User: The target is Sjogrens syndrome scleroderma autoantigen 1 from Thermocladium.

Target sequence: MASSDPVIRRMAELMREGAALTQYACPTCGTPLLRLKSGKYYCARCDKEVVLVKSEEEERSVSIRYGLVGVRDVVYGKIMAISRTLESSREVDDVDRSTAALINLLRALDLLNHLIGGEQEKHAD

Starting nanobody, numbered sequentially along the chain: QVQLVESGGGLVQAEGSLRLSCLVSGDFFEYSILGWYRQAPGKQREFVARIIIDDNKSYADSVRGRFTISKDNSKKTLYLQMGSLQPEDTAVYYCRLLFFDEYWGQGTQVTVSS

The two are predicted to dock like this:
């Protein structure tokens, strides 16, 4: 009786939908990775995307994206701090300065979201 | 200023195990690409293992199945669990952090005797 391993069936389904078997193995479980039509590598046993970094150029690109996520978290934290300052401010000059800082932080957040999300949207389309 | 300090190296017999640690000082540990590299005498430094955010890991072919990379974000510590060690694993092992720029530790010596 042939094994009816559900992982093998899932891989076969994905391949019928256009995924390609690759030469790479999942670093966690050893299952051969599929390359989805989106270009992402996927492990059917772990049920997750696998990020393969095969060159210094790929490593730098990944590092920049994750670095931007870290910077965005800092900007968000500063927005929350400025919001608390605004809540307690009574003088017009203090409110004005805090509001100006908040506007700049919101612009930075918008730019960071665009830079981070633009890369993912490109691959999703 | 990011500083990396490796520890856990030493002398071990073939088929033995060691656990290396790399303590990172500084911010952004959890957003960084972290890795282990090694350099044997007379050879170029070579990649051993890498871990990225979301626990994506990769290994050099020579260590796959024997070494496990991991990290603890709360302790800002990167680990390398080395099992089934062989004499050819003898090297200075370096911790590496990449966050826009790359940062290296001073290395820790691992010696595997036959």
């Amino acid at each position: 009786m042939a094994s009816s391993d559900p992982v093998i069936r899932r891989m076969a389904e994905l391949m019928r939908e256009g995924a390609a078997l690759t030469q790479y193995a999942c670093p966690t479980c050893g299952t051969p990775l599929l390359r989805l039509k989106s270009g992402k590598y996927y492990c059917a046993r772990c049920d997750k995307e696998v990020v393969l970094v095969k060159s210094e150029e790929e490593e730098r690109s990944v590092s920049i994206r994750y670095g931007l996520v870290g910077v965005r978290d800092v900007v968000y934290g500063k927005i929350m701090a400025i919001s608390r300052t605004l809540e307690s401010s009574r003088e017009v000059d203090d409110v004005d300065r805090s509001t100006a800082a908040l506007i700049n932080l919101l612009r930075a957040l918008d730019l960071l979201n665009h830079l981070i999300g633009g890369e993912q949207e490109k691959h999703a389309d | 200023q990011v500083q990396l300090v490796e520890s856990g190296g030493g002398l071990v017999q073939a088929e033995g195990s060691l656990r290396l640690s790399c303590l990172v000082s500084g911010d952004f540990f959890e957003y960084s690409i972290l890795g282990w590299y090694r350099q044997a005498p007379g050879k170029q430094r070579e990649f051993v293992a890498r871990i990225i955010i979301d626990d994506n890991k990769s290994y050099a072919d020579s260590v796959r199945g024997r070494f496990t990379i991991s990290k603890d974000n709360s302790k800002k510590t990167l680990y390398l669990q080395m099992g089934s060690l062989q004499p050819e694993d003898t090297a200075v092992y370096y911790c590496r952090l990449l966050f826009f720029d790359e940062y290296w530790g001073q290395g820790t010596q691992v010696t595997v005797s036959s």

Model: All structures and binding effects here are predictions from scoring modelled interfaces, not measurements.

User: The first trial makes Phe28→Leu, Ile33→Val and Asp54→Glu in the nanobody. Phe28 rests on target Gly70 and Val74, Ile33 meets target Glu59, Val62 and Ser63, and Asp54 grazes target Lys48. What happens?

Model: Predicted affinity falls, so the start remains the working design. The variant has no reliable pose, though trimming two hydrophobic side chains may loosen the fit against the target helix.

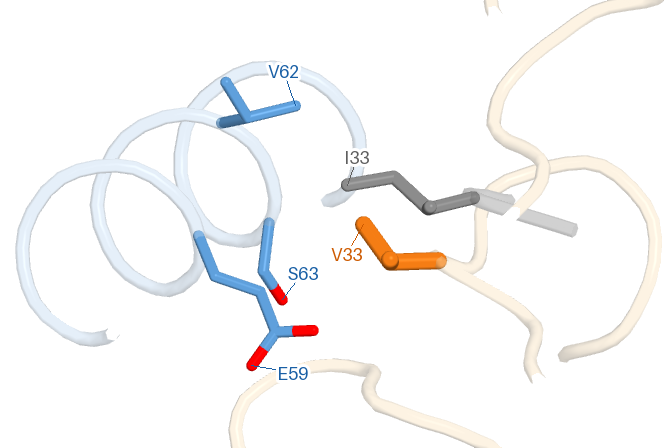
Ile33→Val near target Glu59, Val62 and Ser63, with the old side chain gray, the new one orange and target residues blue. The close-ups each come from a single predicted structure, whose polar contacts are dashed; a bond that most other predictions lack is treated as absent in the text.

User: What about Ile52→Pro? This CDR2 isoleucine nestles against target Val51, Val62 and Tyr66.

Model: The predicted effect is negative, and the binding geometry is uncertain. Proline probably covers this hydrophobic patch less well and may distort the backbone.

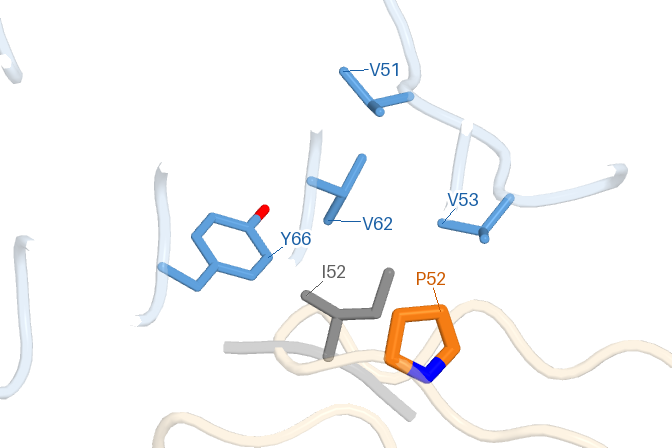
Ile52→Pro with target Val51, Val53, Val62 and Tyr66.

User: Next come Tyr31→Arg, Ser58→Lys and Arg96→Tyr. Tyr31 lies against target Val69, Gly70 and Asp73, hydrogen-bonding to the last. Ser58 brushes target Pro27, and Arg96 forms a salt bridge with target Glu59.

Model: Predicted affinity falls sharply, with no dependable pose. Losing the ring at 31 or the charge at 96 could each be costly, but this trial cannot separate them.

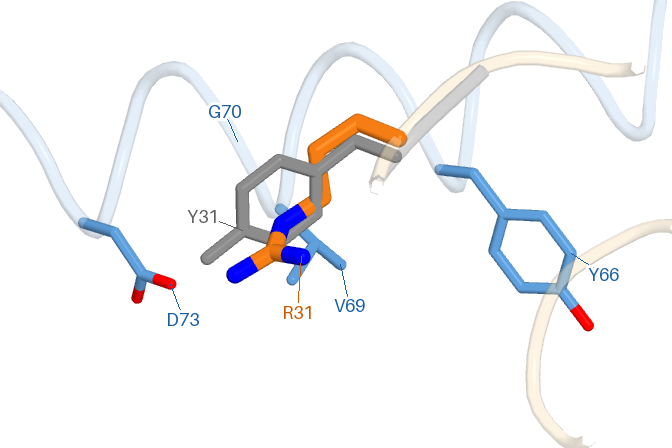
Tyr31→Arg, overlaid on the earlier pose, with target Tyr66, Val69, Gly70 and Asp73.

User: And Phe28→Tyr, Ile52→Val and Asp54→Leu? The original residues touch target Gly70 and Val74, the patch around target Tyr66 and, faintly, target Lys48, respectively.

Model: This combination is far inferior by the score, and its contacts are unresolved. A hydroxyl may suit the nonpolar surface near 28 poorly, and valine may underfill the space at 52.

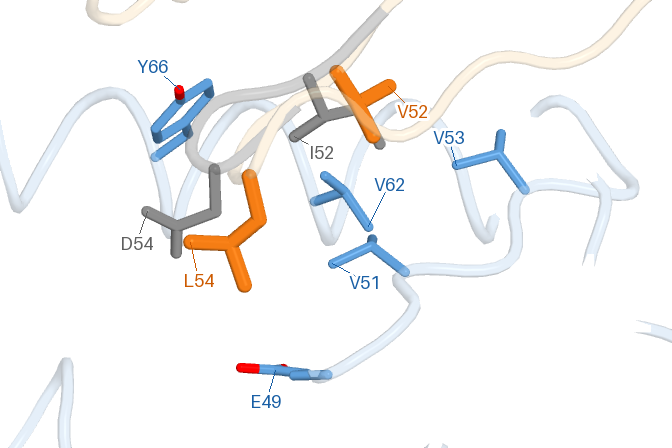
Ile52→Val and Asp54→Leu with target Glu49, Val51, Val53, Val62 and Tyr66.

User: How does Phe28→Ser fare with Leu98→Tyr? Phe28 covers target Gly70 and Val74, while Leu98 in CDR3 leans on target Glu59 and Ser63.

Model: The pair is expected to reduce affinity. No trustworthy pose emerges, but serine gives up a broad hydrophobic surface, and tyrosine may be awkwardly shaped for leucine's place.

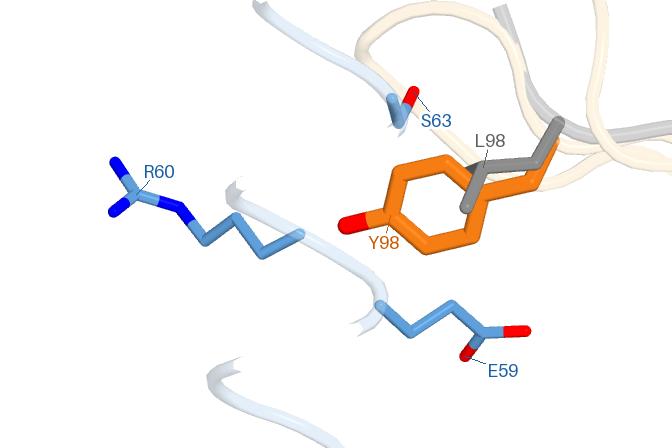
Leu98→Tyr with target Glu59, Arg60 and Ser63.

User: Suppose Arg96→Tyr comes with Phe100→Trp. Arg96 pairs with target Glu59, and Phe100 sits over target Gly67.

Model: That is predicted to be very harmful, and the variant cannot be placed with confidence. Both trials with Tyr96 fall steeply, which is consistent with the salt bridge mattering, although neither isolates it.

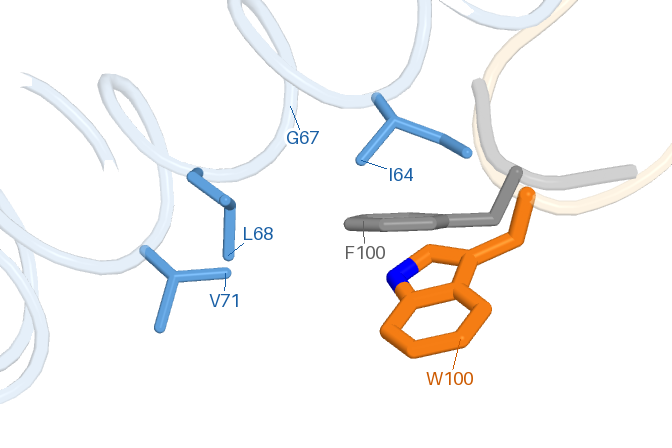
Phe100→Trp, overlaid on the earlier pose, with target Ile64, Gly67, Leu68 and Val71.

User: What if Tyr31→Leu accompanies Phe100→Trp? The old rings contact target Val69, Gly70 and Asp73, and target Gly67, respectively.

Model: Predicted affinity again drops steeply, without a settled pose. Leucine cannot make tyrosine's hydrogen bond, and tryptophan may be too bulky against the helix.

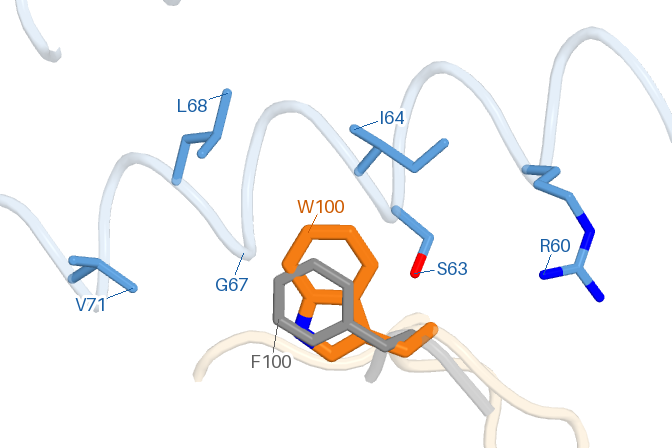
Phe100→Trp with target Arg60, Ser63, Ile64, Gly67, Leu68 and Val71.

User: Now take Ile33→Arg and Leu98→Ile. Both original residues touch target Glu59 and Ser63, and Ile33 also reaches target Val62.

Model: The predicted effect is strongly negative, and the new contacts are unknown. Arginine might seem a match for Glu59, but the nanobody's Arg50 and Arg96 already pair with it, so more bulk and positive charge may crowd the site. Isoleucine's different branching could also contribute.

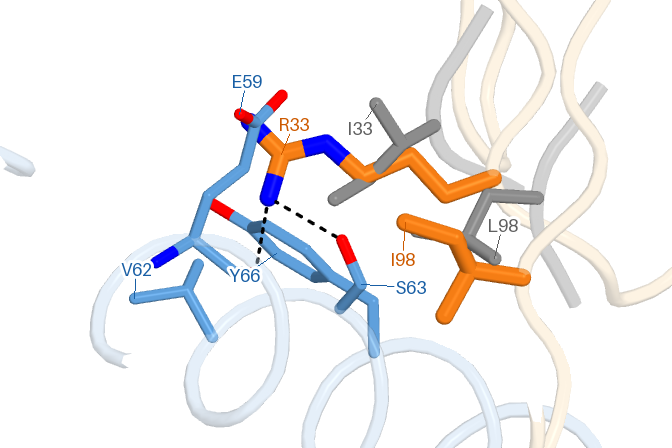
Ile33→Arg and Leu98→Ile with target Glu59, Val62, Ser63 and Tyr66.

User: What of Phe28→Leu, Ile53→Gly and Ser58→Asn? Phe28 meets target Gly70 and Val74, Ile53 rests on target Tyr66, and Ser58 skims target Pro27.

Model: The variant is inferior by the score and lacks a convincing pose. Glycine leaves no side chain to meet Tyr66, which may add to any cost of losing the ring at 28.

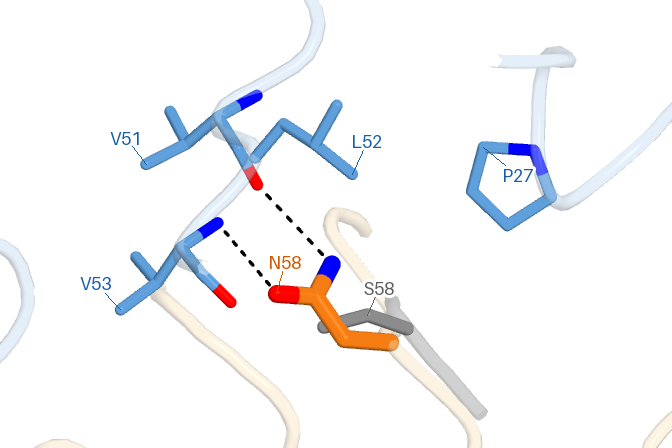
Ser58→Asn with target Pro27, Val51, Leu52 and Val53.

User: Another trial combines Ile53→Ser, Asn56→Asp and Phe100→Pro. Ile53 contacts target Tyr66, Asn56 hydrogen-bonds to the backbone of target Val51, and Phe100 covers target Gly67.

Model: These are expected to reduce affinity greatly. The pose is unclear, but two hydrophobic contacts are at risk, and aspartate lacks asparagine's side-chain hydrogen-bond donor.

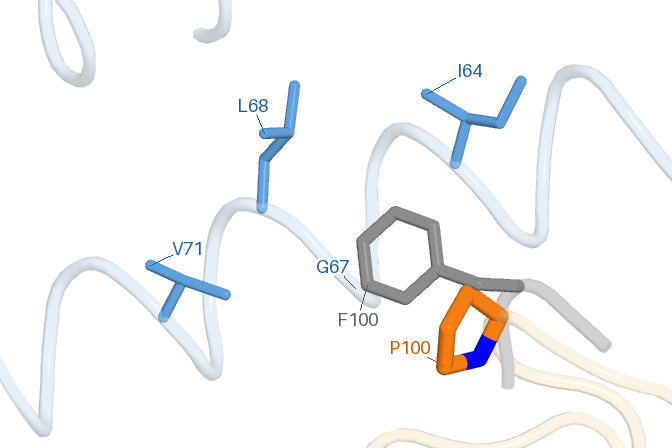
Phe100→Pro, overlaid on the earlier pose, with target Ile64, Gly67, Leu68 and Val71.

User: What does Tyr31→Met do alone? Tyrosine spans target Val69 and Gly70 and hydrogen-bonds to target Asp73.

Model: By itself it causes a large fall in predicted affinity, with no reliable pose. Methionine, like arginine and leucine earlier, probably cannot replace a flat ring whose hydroxyl reaches Asp73.

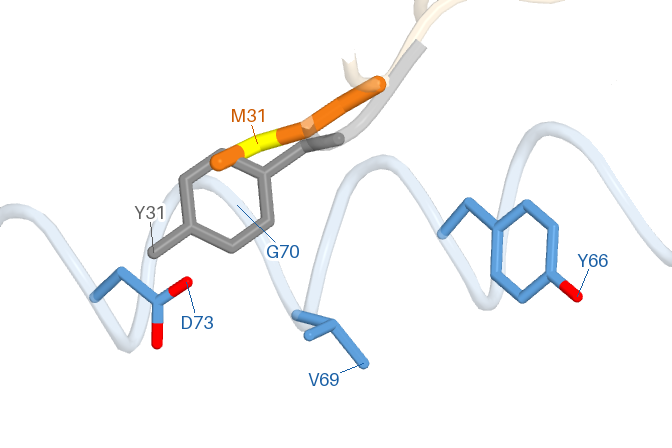
Tyr31→Met with target Tyr66, Val69, Gly70 and Asp73.

User: And Ile33→Leu with Phe100→Trp? Ile33 adjoins target Glu59, Val62 and Ser63, and Phe100 adjoins target Gly67.

Model: The pair is far inferior by the score, its geometry undetermined. Every variant with Trp100 fares badly, suggesting a poor fit for the larger ring, though it always comes with another mutation.

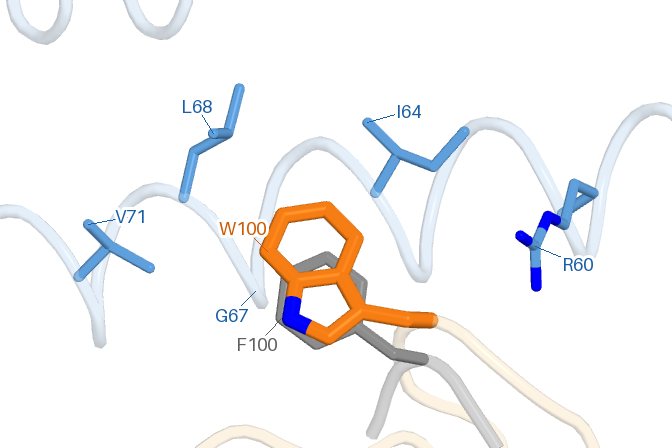
Phe100→Trp with target Arg60, Ile64, Gly67, Leu68 and Val71.

User: How about Phe28→Leu on its own, at the contact with target Gly70 and Val74?

Model: Predicted affinity falls, again without a dependable pose, so the start is still the working design. Glycine leaves an open spot on a helix, which a flat ring plausibly covers better than leucine does.

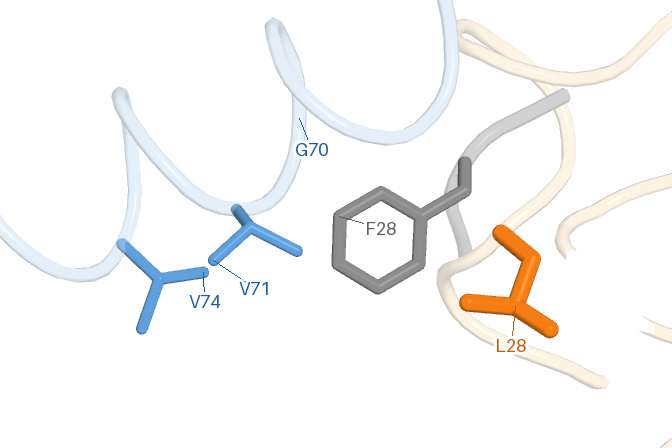
Phe28→Leu with target Gly70, Val71 and Val74.

User: What about Phe99→Ser? This CDR3 ring lies against target Gly67, as does its neighbor Phe100.

Model: Predicted affinity rises, and this becomes the working design. Ser99 makes a backbone hydrogen bond to target Ser63. Phe100 gains contacts with target Leu68 and Val71, and Phe28 also reaches Val71. Removing one ring may let the others settle more closely onto the helix.

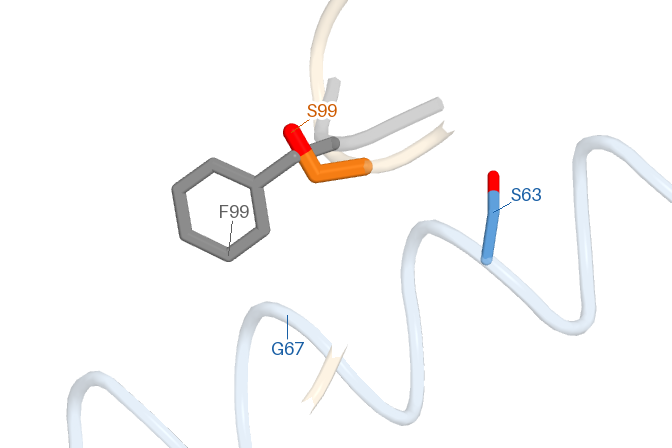
Phe99→Ser with target Ser63 and Gly67.

User: On that background, what do Asp54→Asn and Leu98→Phe do? Asp54 has no consistent target contact, and Leu98 touches target Glu59 and Ser63.

Model: The predicted effect is negative, so both are dropped. Asn54 only grazes target Lys48, while Phe98 keeps leucine's partners and adds target Arg60. These contacts do not explain the decline.

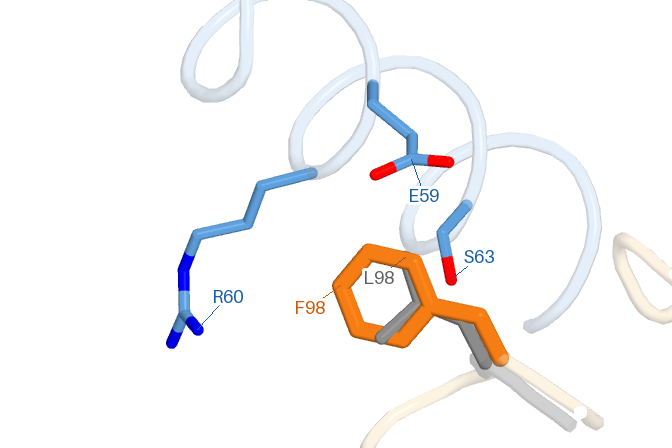
Leu98→Phe with target Glu59, Arg60 and Ser63.

User: And Phe28→Ala? The ring now rests on target Gly70 and Val71.

Model: It is predicted to be harmful. Ala28 makes no lasting contact, and Tyr31 stops packing against target Asp73, although framework Arg64 gains a hydrogen bond to the backbone of target Pro27. Phenylalanine seems both to cover the helix and to help position Tyr31.

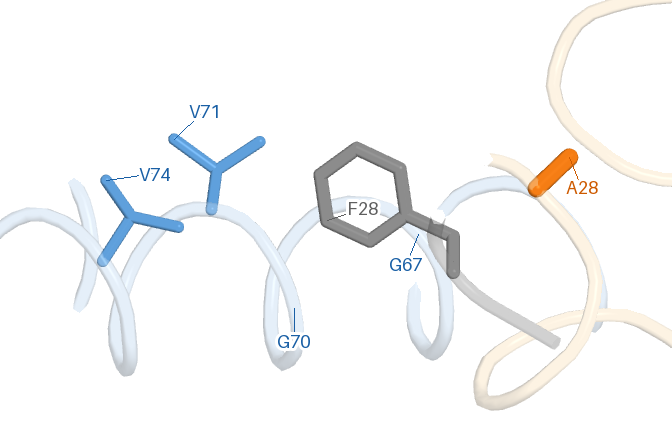
Phe28→Ala with target Gly67, Gly70, Val71 and Val74.

User: What happens with Arg50→Asp? This CDR2 arginine forms a salt bridge with target Glu59.

Model: Predicted affinity plunges, and no credible pose remains. The likely cause is charge reversal, which replaces attraction to Glu59 with repulsion.

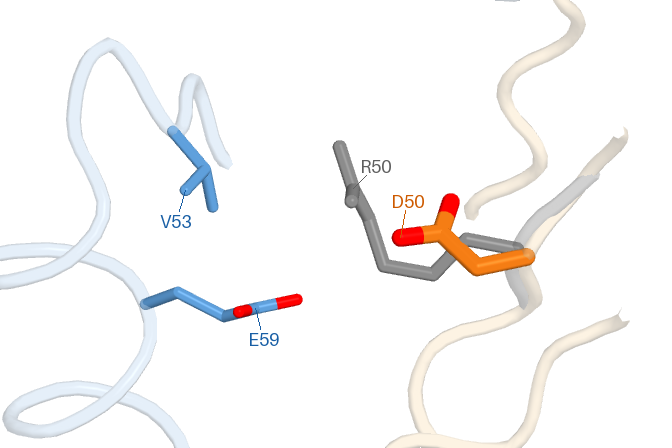
Arg50→Asp, overlaid on the earlier pose, with target Val53 and Glu59.

User: Consider Ile33→Thr, Ile53→Ala and Lys57→Pro. Ile33 touches target Val62 and Ser63, Ile53 meets target Tyr66, and Lys57 makes backbone hydrogen bonds with target Thr28.

Model: The set is expected to enhance affinity and joins Ser99 in the working design. Thr33 hydrogen-bonds to target Ser63, Ala53 still touches Tyr66, and Pro57 keeps a backbone bond to Thr28, though not the one between the two backbones.

Elsewhere, Asp55 trades its backbone bond to target Lys48 for a salt bridge, Asn56 leans on that lysine, and Arg64 bonds to the backbone of target Pro27. Ser99 loses its bond to Ser63. Threonine may suit that polar partner while proline stiffens CDR2, but no single mutation can be credited.

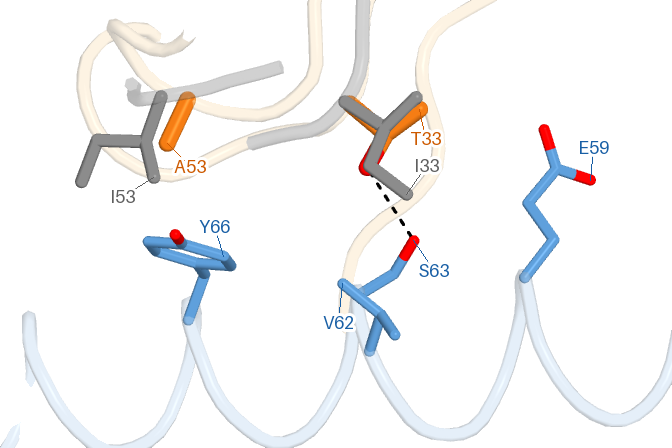
Ile33→Thr and Ile53→Ala with target Glu59, Val62, Ser63 and Tyr66.

User: What about Asp55→Glu and Ser58→Gln? Asp55 holds that salt bridge with target Lys48, and Ser58 sits against target Pro27.

Model: The predicted effect is strongly positive, and both are kept. Glu55 leaves the salt bridge to lie against target Val51 and Tyr66, hydrogen-bonding to the tyrosine. Gln58 retains Pro27 and bonds to the backbone of target Val51, while Ile52 loses touch with target Val62. The longer side chains probably reach partners the shorter ones cannot, though their shares are unknown.

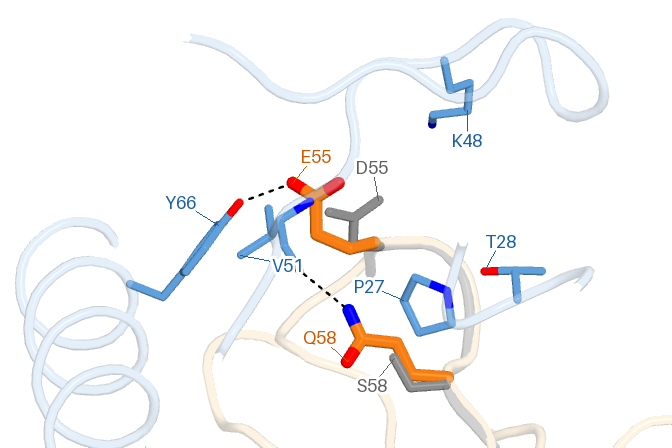
Asp55→Glu and Ser58→Gln with target Pro27, Thr28, Lys48, Val51 and Tyr66.

User: Which design is best overall?

Model: This last one, carrying Ile33→Thr, Ile53→Ala, Asp55→Glu, Lys57→Pro, Ser58→Gln and Phe99→Ser. It is far superior to the start by the score, with a confidently modelled interface.

Final sequence: QVQLVESGGGLVQAEGSLRLSCLVSGDFFEYSTLGWYRQAPGKQREFVARIIADENPQYADSVRGRFTISKDNSKKTLYLQMGSLQPEDTAVYYCRLLSFDEYWGQGTQVTVSS

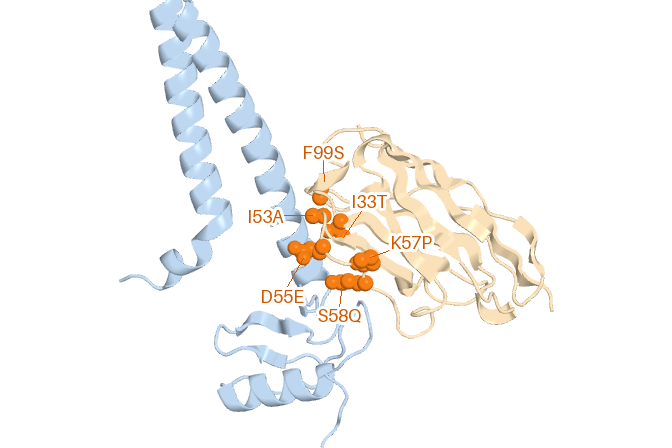
The final complex, with the target pale blue, the nanobody pale orange and side chains that differ from the start as orange spheres.

User: What does this target want from a binder?

Model: The predictions favor aromatic rings along the target helix: Phe28 over Gly70, Val71 and Val74, Tyr31 bonding to Asp73, and Phe100 across Ile64, Gly67, Leu68 and Val71, with a small serine at binder position 99. Target Glu59 calls for positive charge from Arg50 and probably Arg96. Nearby, the best design places Leu98 and a small polar Thr33 against target Ser63.

In CDR2, the predictions favor hydrophobic Ile52 and Ala53 against target Tyr66, with longer polar side chains at 55 and 58 reaching that tyrosine and the Val51 backbone. Binder Pro57, Tyr59 and Arg64 hold the target loop around Pro27 and Thr28.

They argue against replacing the rings at 28 and 31, or putting proline at 52 or an acid at 50. Tyrosine at 96, larger rings at 98 or 100 and arginine at 33 also look unfavorable, though that evidence comes only from combined mutations.